Student: What are the two sequences?

Tutor: The target is prefoldin subunit 5 from a chelicerate: MAGENVTTVDLSELPLPRLTQIKQELDTQVEIFGSSLQQLKIAQKKYGDSKECVERMQNMKEGNSLLVPLTDSMYVPGELDETKKVLIDIGTGYYVEKEIPDAIDYFKRKVKFVTTQIEKVQQIMKDKLIAREVVIETMESKIQATLAAQQASVAAAKS

The starting design is a 64-residue minibinder: MKSLIKVFLELFEIFLNIITDPEFREKIEKLKPELKKPGSDEEARKIFKEFIKIFKEYLKNFPV

Modelled complex:
């Protein structure tokens, strides 16, 4: 790619100690985003598992009369003659009663929203990793130039 | 503002947008002003670790 990169030009003017600091800052930022991404993926899985549990309930025959645990935190009331409903624990011991199709939609929307946040974090990390590579390439170029200058200086002193 | 504080504030908003529980949102909102104060990157990291601990607690109390 022959296109100019303003960031690359700016970096080439920086001394090695500053480039080292920038690399360290990028490494730290990637670590922080990576740890946060793990937590977001856990949330995504929890919502997805809840959605799958309710979807399995949707396939159950009308007329089940027993309280059936779906998850550690989600239960269905027993029904003999009604459309099935579920109770959703929204994180405080506070429950919201929803029709099964509405519960599926609730969890689907939560999965989609968390997925959007995951994608945002992934893009930020990708951009920072690309910047990190440019910094490393610039550092390597400057190190090579410094070594060449030192070799020239030593050779001149020998004469 | 230091770049690490900006990173934490950005992540703070991302996680806060996920949490709908008023009690957990209140706990997290109390930490936000501490991140905005001028301070060391070490202090900002400590505050962010507290925030992640609250988020993990939220996930444990969340269904599934």
């Amino acid at each position: 790619m022959a296109g100019e990169n303003v960031t690359t030009v700016d970096l080439s003017e920086l001394p090695l100690p500053r480039l080292t600091q920038i690399k360290q800052e990028l490494d730290t930022q990637v670590e922080i985003f990576g740890s946060s991404l793990q937590q977001l993926k856990i949330a995504q899985k929890k919502y997805g598992d809840s959605k799958e549990c309710v979807e399995r309930m949707q396939n159950m025959k009308e007329g089940n009369s027993l309280l059936v645990p779906l998850t550690d935190s989600m239960y269905v009331p027993g029904e003999l003659d009604e459309t099935k409903k579920v109770l959703i624990d929204i994180g405080t011991g506070y429950y919201v009663e929803k029709e099964i199709p509405d519960a599926i939609d609730y969890f689907k929307r939560k999965v989609k929203f968390v997925t959007t946040q995951i994608e945002k974090v992934q893009q930020i990390m990708k951009d920072k990793l690309i910047a990190r590579e440019v910094v490393i390439e610039t550092m390597e170029s400057k190190i090579q130039a410094t070594l060449a200058a030192q070799q020239a200086s030593v050779a001149a002193a020998k004469s | 503002m230091k770049s690490l504080i900006k990173v934490f504030l950005e992540l703070f908003e991302i996680f806060l947008n996920i949490i709908t529980d008023p009690e957990f949102r209140e706990k997290i909102e109390k930490l936000k002003p501490e991140l905005k104060k001028p301070g060391s990157d070490e202090e900002a990291r400590k505050i962010f670790k507290e925030f992640i601990k609250i988020f993990k607690e939220y996930l444990k109390n969340f269904p599934v």

Student: Where does the binder sit?

Tutor: Mainly across two helical stretches of the target, one running from Gln29 to Tyr47 and the other including Phe113, Val114 and Gln117. The binder's first helix reaches both, its third helix lies along the former, and its loops approach target Asp89 and Gly91. All the structures and binding effects here are inferred by computation, not measured.

Student: What does E10R+L59I do to the starting design?

Tutor: Predicted affinity decreases. Binder Glu10 only grazes target Phe33 and Ile124, whereas Leu59 rests against target Ile42, Ala43 and Lys46, with a backbone hydrogen bond to that lysine. Isoleucine branches nearer the backbone and may fit less well, but the charge reversal could also matter, and the mutant has no reliable pose.

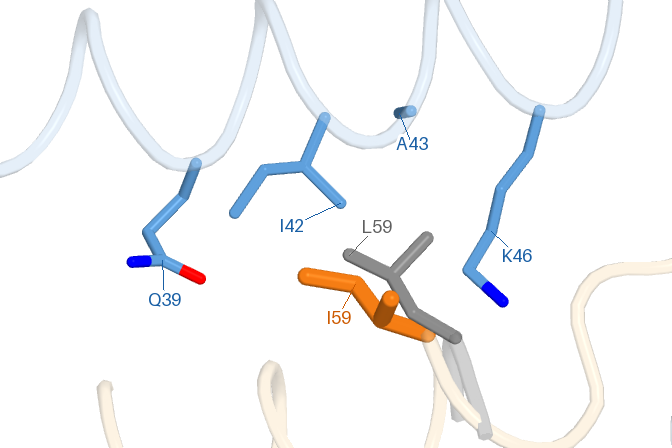
L59I beside target Ile42, Ala43 and Lys46, with the old side chain gray, the new one orange and target residues blue. Here and below, any dashes link polar atoms that lie close in one sampled model; the text goes by what most predictions agree on, which may be fewer bonds.

Student: And Y58K+L59R, in the third helix?

Tutor: That is a large predicted loss. Binder Tyr58 brushes target Tyr47 and Ile90, next to Leu59's largely nonpolar patch. Two positive charges near target Lys46 plausibly suit this area poorly, although the new placement is uncertain and neither mutation can be blamed alone.

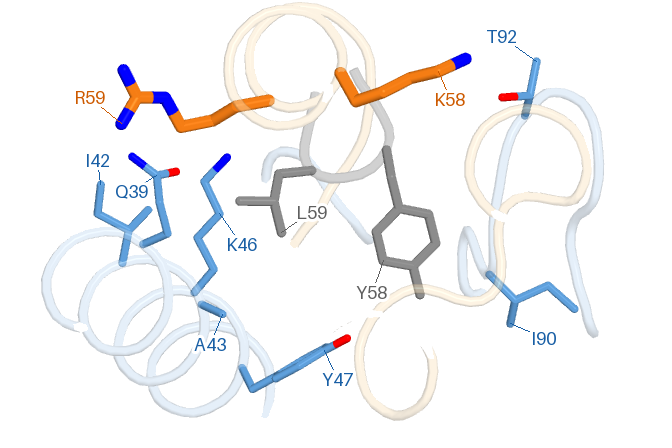
Y58K+L59R with target Ile42, Ala43, Lys46, Tyr47 and Ile90.

Student: What about K60D?

Tutor: It is expected to hurt. Binder Lys60 has no lasting contact with the target, and the mutant cannot be placed confidently, so contacts offer no explanation. Aspartate's poor helix-forming tendency is one possibility.

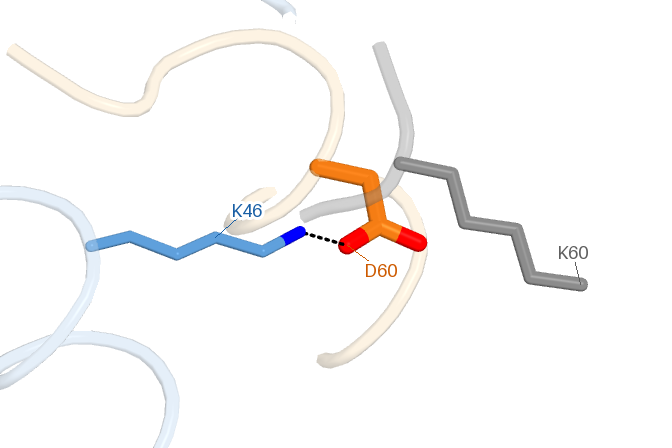
K60D near target Lys46.

Student: How does E10A+N61Q fare?

Tutor: Computed binding goes down sharply. Both binder residues are marginal contacts, Glu10 with target Phe33 and Ile124, and Asn61 with target Asp89 and Gly91. The mutations remove a charge and lengthen an amide side chain, but without a dependable pose the size of the effect is unexplained.

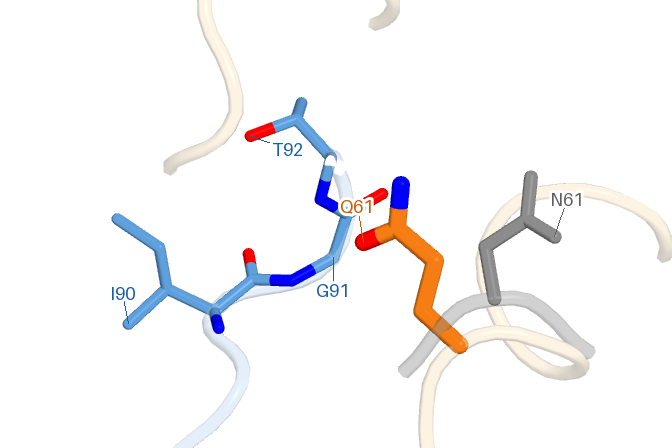
N61Q beside target Ile90, Gly91 and Thr92.

Student: F15Y adds just a hydroxyl in the first helix. What happens?

Tutor: The mutant is predicted to bind more weakly. Binder Phe15 lies against target Ser36, Gln39 and Leu40. Tyrosine keeps the Ser36 contact and hydrogen-bonds to that residue, backbone included, but loses the other packing. The new bonds apparently do not repay the loss.

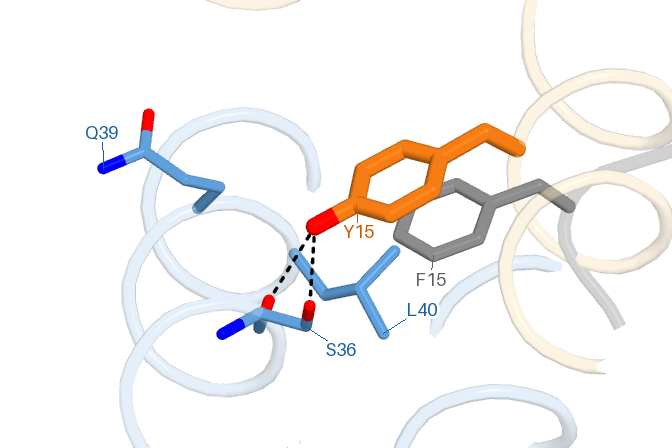
F15Y with target Ser36, Gln39 and Leu40.

Student: And the same swap in the third helix, F55Y?

Tutor: Predicted affinity decreases here too. Binder Phe55 leans on target Gln39, while the tyrosine mutant has no trustworthy pose. A hydroxyl can be costly if it is buried without a partner, which may be the case here.

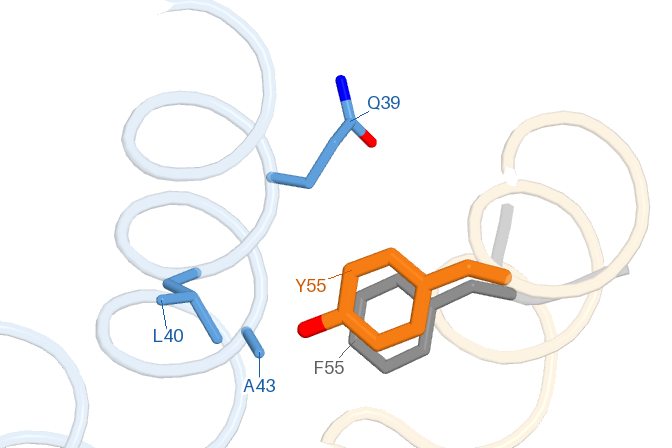
F55Y with target Gln39, Leu40 and Ala43.

Student: What comes of F8Y+F24N?

Tutor: A predicted loss. Binder position 8 contacts target Ile32 with either ring. Phe24, in the second helix, makes no steady target contact, and asparagine there only skims target Thr92. These contacts hardly explain the result, though removing a large hydrophobic side chain might loosen the binder's own fold.

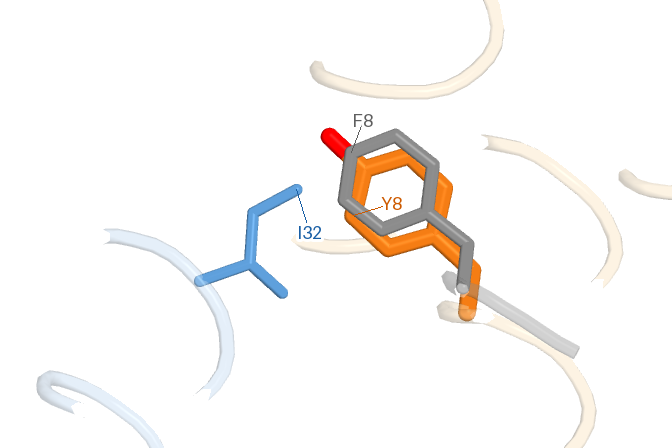
F8Y beside target Ile32.

Student: Does V7L make a difference?

Tutor: Yes, computed binding goes down. Binder Val7 nestles against target Gln29 and Phe33. Leucine is also nonpolar but reaches farther, so the space may suit a compact side chain. That is tentative, since the mutant's position is unresolved.

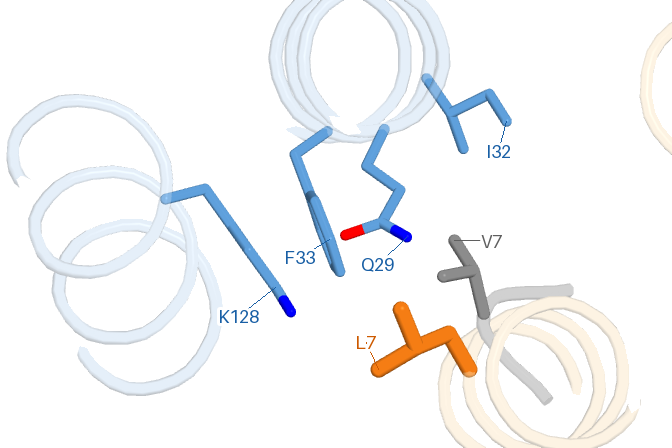
V7L with target Gln29, Ile32 and Phe33.

Student: What about K56F?

Tutor: It is expected to hurt. Binder Lys56 lies along target Gln39. A rigid ring may be a poor substitute for a flexible, charged chain beside this polar residue, though no convincing pose emerges to show it.

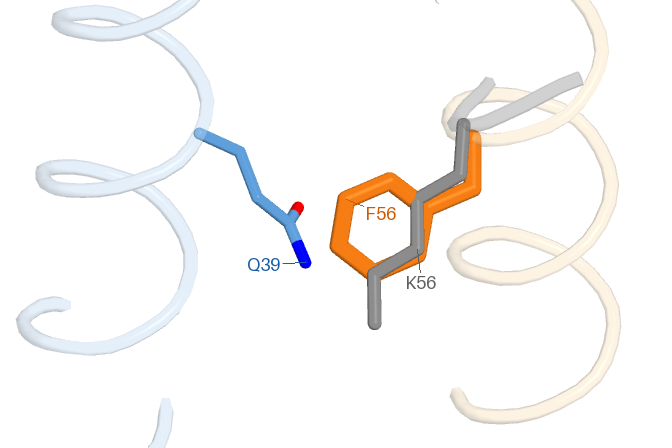
K56F beside target Gln39.

Student: And V7T+I18R, both in the first helix?

Tutor: Predicted affinity decreases greatly, and the pose becomes uncertain. Threonine puts a hydroxyl where binder Val7 meets target Gln29 and Phe33. Arginine puts a long, charged chain where Ile18 meets target Phe113, Val114 and Gln117. Either could disturb nonpolar packing.

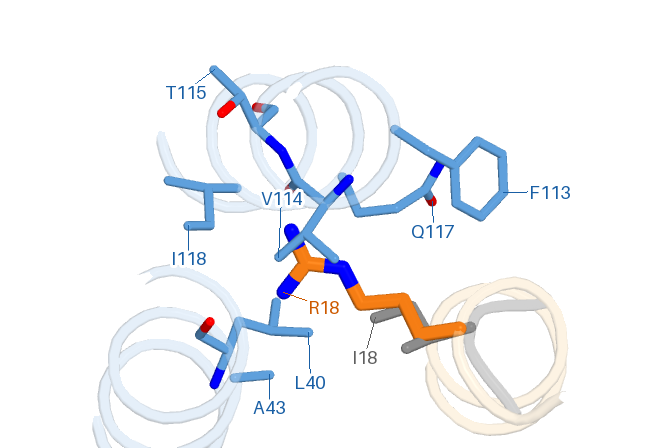
I18R among target Leu40, Phe113, Val114 and Gln117.

Student: What does F15R do?

Tutor: This mutant is predicted to bind more weakly, and it cannot be placed reliably. A charged group replaces the binder ring that covers target Ser36, Gln39 and Leu40. Together with the tyrosine result, that suggests the spot prefers a ring without polar groups.

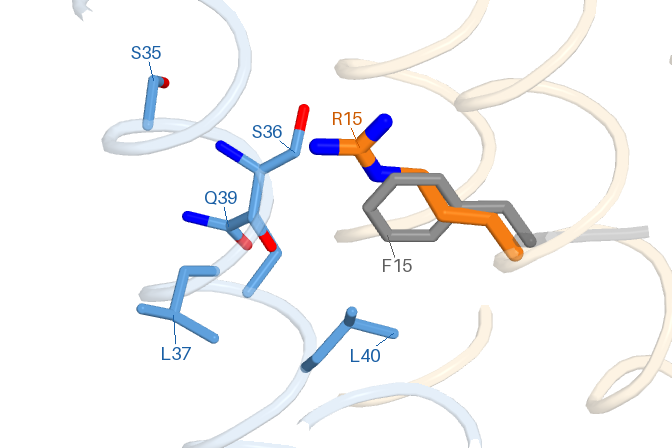
F15R with target Ser36, Gln39 and Leu40.

Student: How about R45I+V64T?

Tutor: Computed binding is about the same. In the third helix, binder Ile45 settles against target Thr28 and Ile32, which arginine only grazes. Terminal Thr64 meets target Tyr47, replacing valine's faint contacts around target Lys46. Binder Leu4 and Thr20 also gain contacts, but Val7, Leu11 and Ile14 each lose some, and binder Asp41 nears the like-charged target Glu25. The changes seem to cancel, and the pair is not kept.

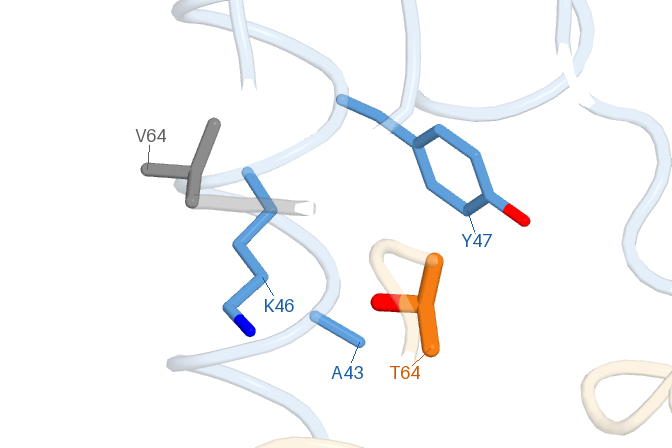
V64T with target Ala43, Lys46 and Tyr47.

Student: And D21I, in the loop after the first helix?

Tutor: Predicted affinity is essentially unchanged. Binder Asp21 sits against target Gly91, while isoleucine only brushes Ile90 and Gly91 there. The added nonpolar surface seems to find little to cover, and aspartate stays.

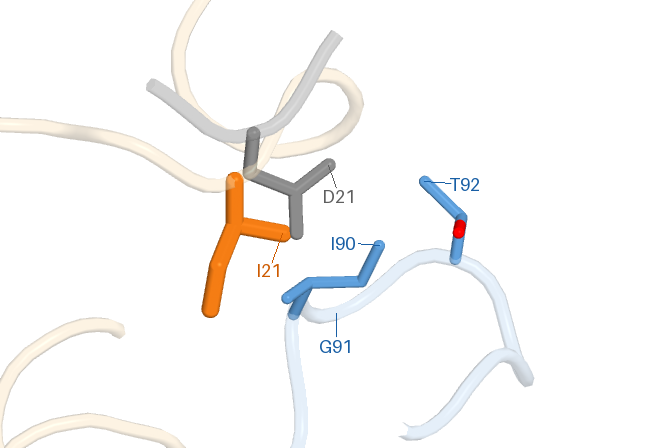
D21I beside target Ile90, Gly91 and Thr92.

Student: What does P63G do to the tail?

Tutor: It is expected neither to help nor to hurt. Glycine gives up binder Pro63's contact with target Asp89, while binder Phe62 picks up target Phe107, perhaps in compensation. The starting sequence remains the best design so far.

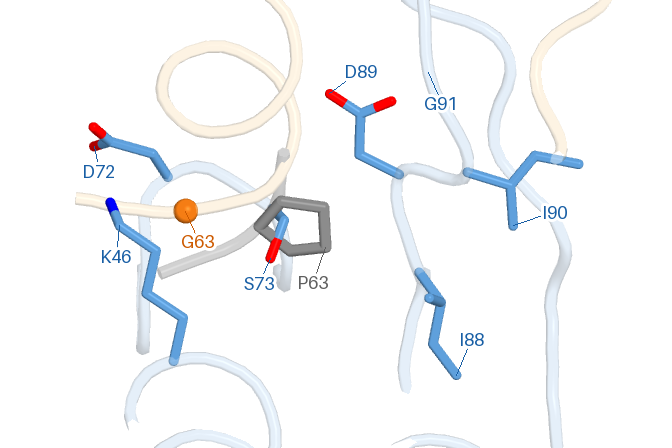
P63G with target Lys46, Ser73 and Asp89.

Student: What about F8N+L11F?

Tutor: Computed binding goes down steeply, with no credible pose. Asparagine removes the binder ring that covers target Ile32, and phenylalanine adds bulk where binder Leu11 fits against target Phe33 and Ser36. Lost packing, crowding or both could be responsible.

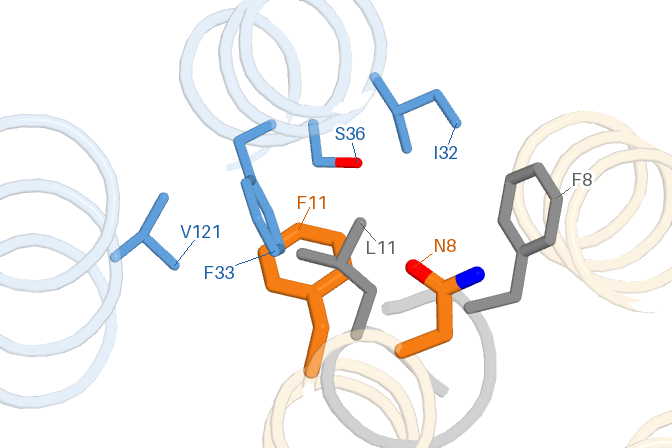
F8N+L11F with target Ile32, Phe33 and Ser36.

Student: And N61S, at the end of the third helix?

Tutor: That is a predicted gain. Binder Asn61 only skims target Asp89 and Gly91, but serine sits snugly against Gly91, and binder Glu23 gains contact with target Thr92. A shorter side chain may let this loop come closer, which would also fit the loss with glutamine in E10A+N61Q. This mutant becomes the best design so far.

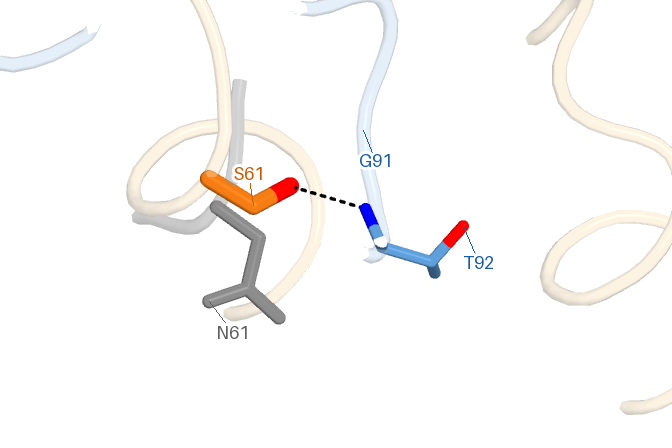
N61S beside target Gly91 and Thr92.

Student: What if K6E+I52M is added to that?

Tutor: Predicted affinity increases, and both are carried forward. In the third helix, binder Met52 reaches target Gln39, which isoleucine does not steadily touch. Position 6 has no stable target contact with either charge. Binder Met1 now meets target Ile22 and Leu26, and Lys2 makes a backbone hydrogen bond to target Gln29, while the Glu23 contact disappears. Methionine's reach is a plausible reason, but the two mutations cannot be separated.

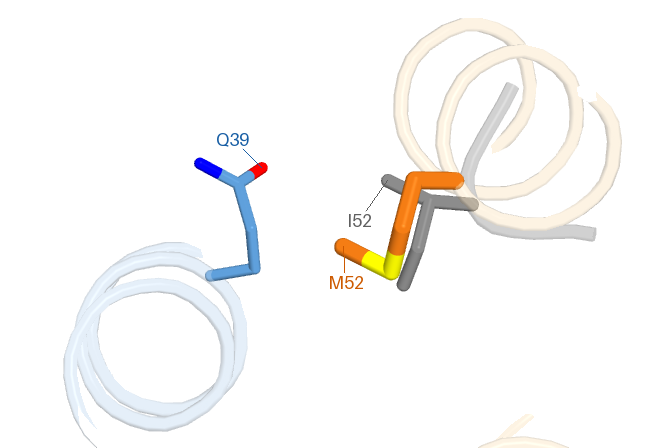
I52M beside target Gln39.

Student: What does I18A do on top of those?

Tutor: It is expected to help, and it is kept. In the preceding design, binder Ile18 touches target Leu40, Phe113, Val114 and Gln117, with a backbone hydrogen bond to target Tyr47. Alanine retains only Val114 and Gln117, and binder Ile14 loses target Leu40. However, binder Asn17 shifts from target Phe113 to Gln117, and Thr20 now rests on Phe113 and hydrogen-bonds to target Lys110. Less bulk may let the neighbors seat better, consistent with the loss for arginine in V7T+I18R.

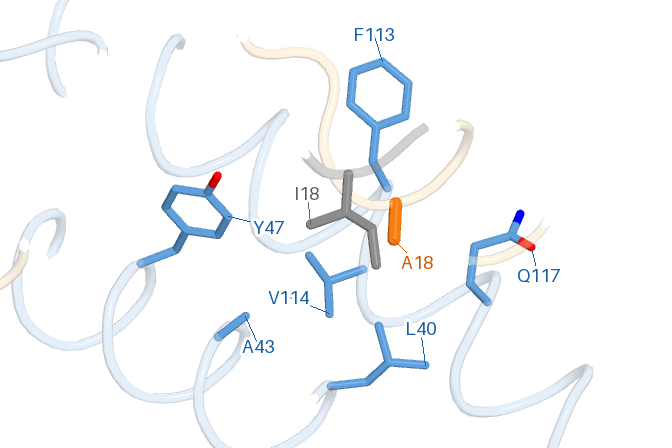
I18A among target Leu40, Tyr47, Phe113, Val114 and Gln117.

Student: And adding E10R+F15L?

Tutor: That mutant is predicted to bind far more weakly than the best design so far, and its pose is unclear. Leucine stays nonpolar but lacks binder Phe15's flat ring against target Ser36, Gln39 and Leu40. Arginine reverses the charge of Glu10, on the fringe of target Phe33 and Ile124. Every mutant altered at either position fares worse, so both are suspects.

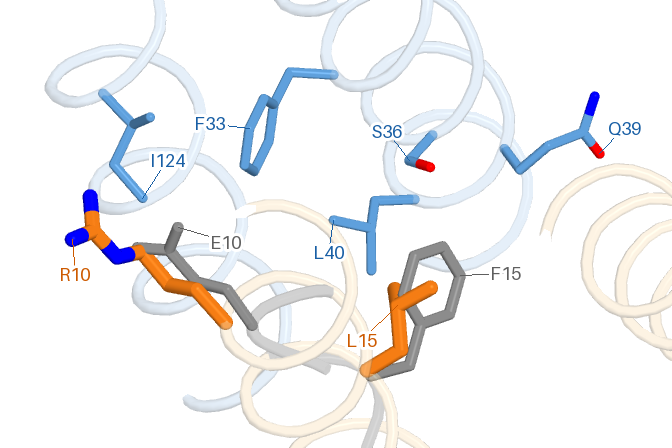
E10R+F15L with target Phe33, Ser36, Gln39, Leu40 and Ile124.

Student: Which design is best overall?

Tutor: The one carrying K6E+I18A+I52M+N61S, which has a confidently modelled interface and is predicted to bind far more tightly than the start: MKSLIEVFLELFEIFLNAITDPEFREKIEKLKPELKKPGSDEEARKIFKEFMKIFKEYLKSFPV

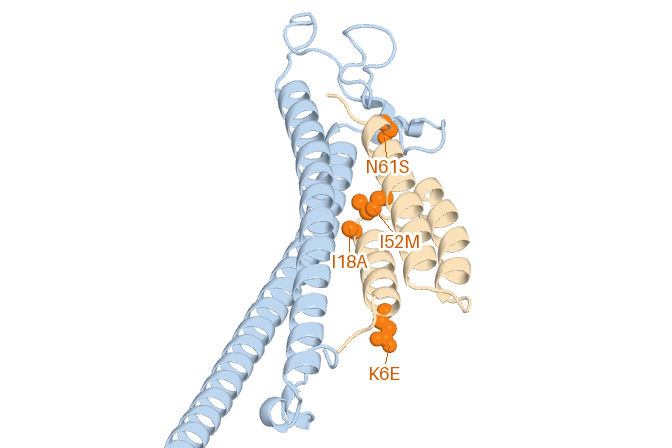
The final complex, with the target pale blue, the binder pale orange and side chains that differ from the start as orange spheres.

Student: So what does this target want from a binder?

Tutor: The predictions favor a closely fitted, nonpolar face on the first helix. Binder Val7, Phe8, Leu11 and Phe15 follow the target from Gln29 to Leu40, while Ile14 meets target Gln117, Lys120 and Val121. The evidence is clearest for phenylalanine at 15 and compact valine at 7.

On the third helix, they favor Met52, Phe55 and Lys56 around target Gln39, and Leu59 against target Ile42, Ala43 and Lys46, though support for Met52 and Leu59 comes from paired mutations. Small side chains do best at binder positions 18 and 61: alanine facing target Val114 and Gln117, with Thr20 bonding to target Lys110 nearby, and serine near the target's loops.

They disfavor hydroxyls on binder Phe15 and Phe55, arginine at 15, a ring at 56 and aspartate at 60. With less certainty, they also argue against positive charge at 18, 58 and 59 and against replacing Glu10. Extra hydrogen bonds or nonpolar surface bring no predicted benefit where they cost existing packing.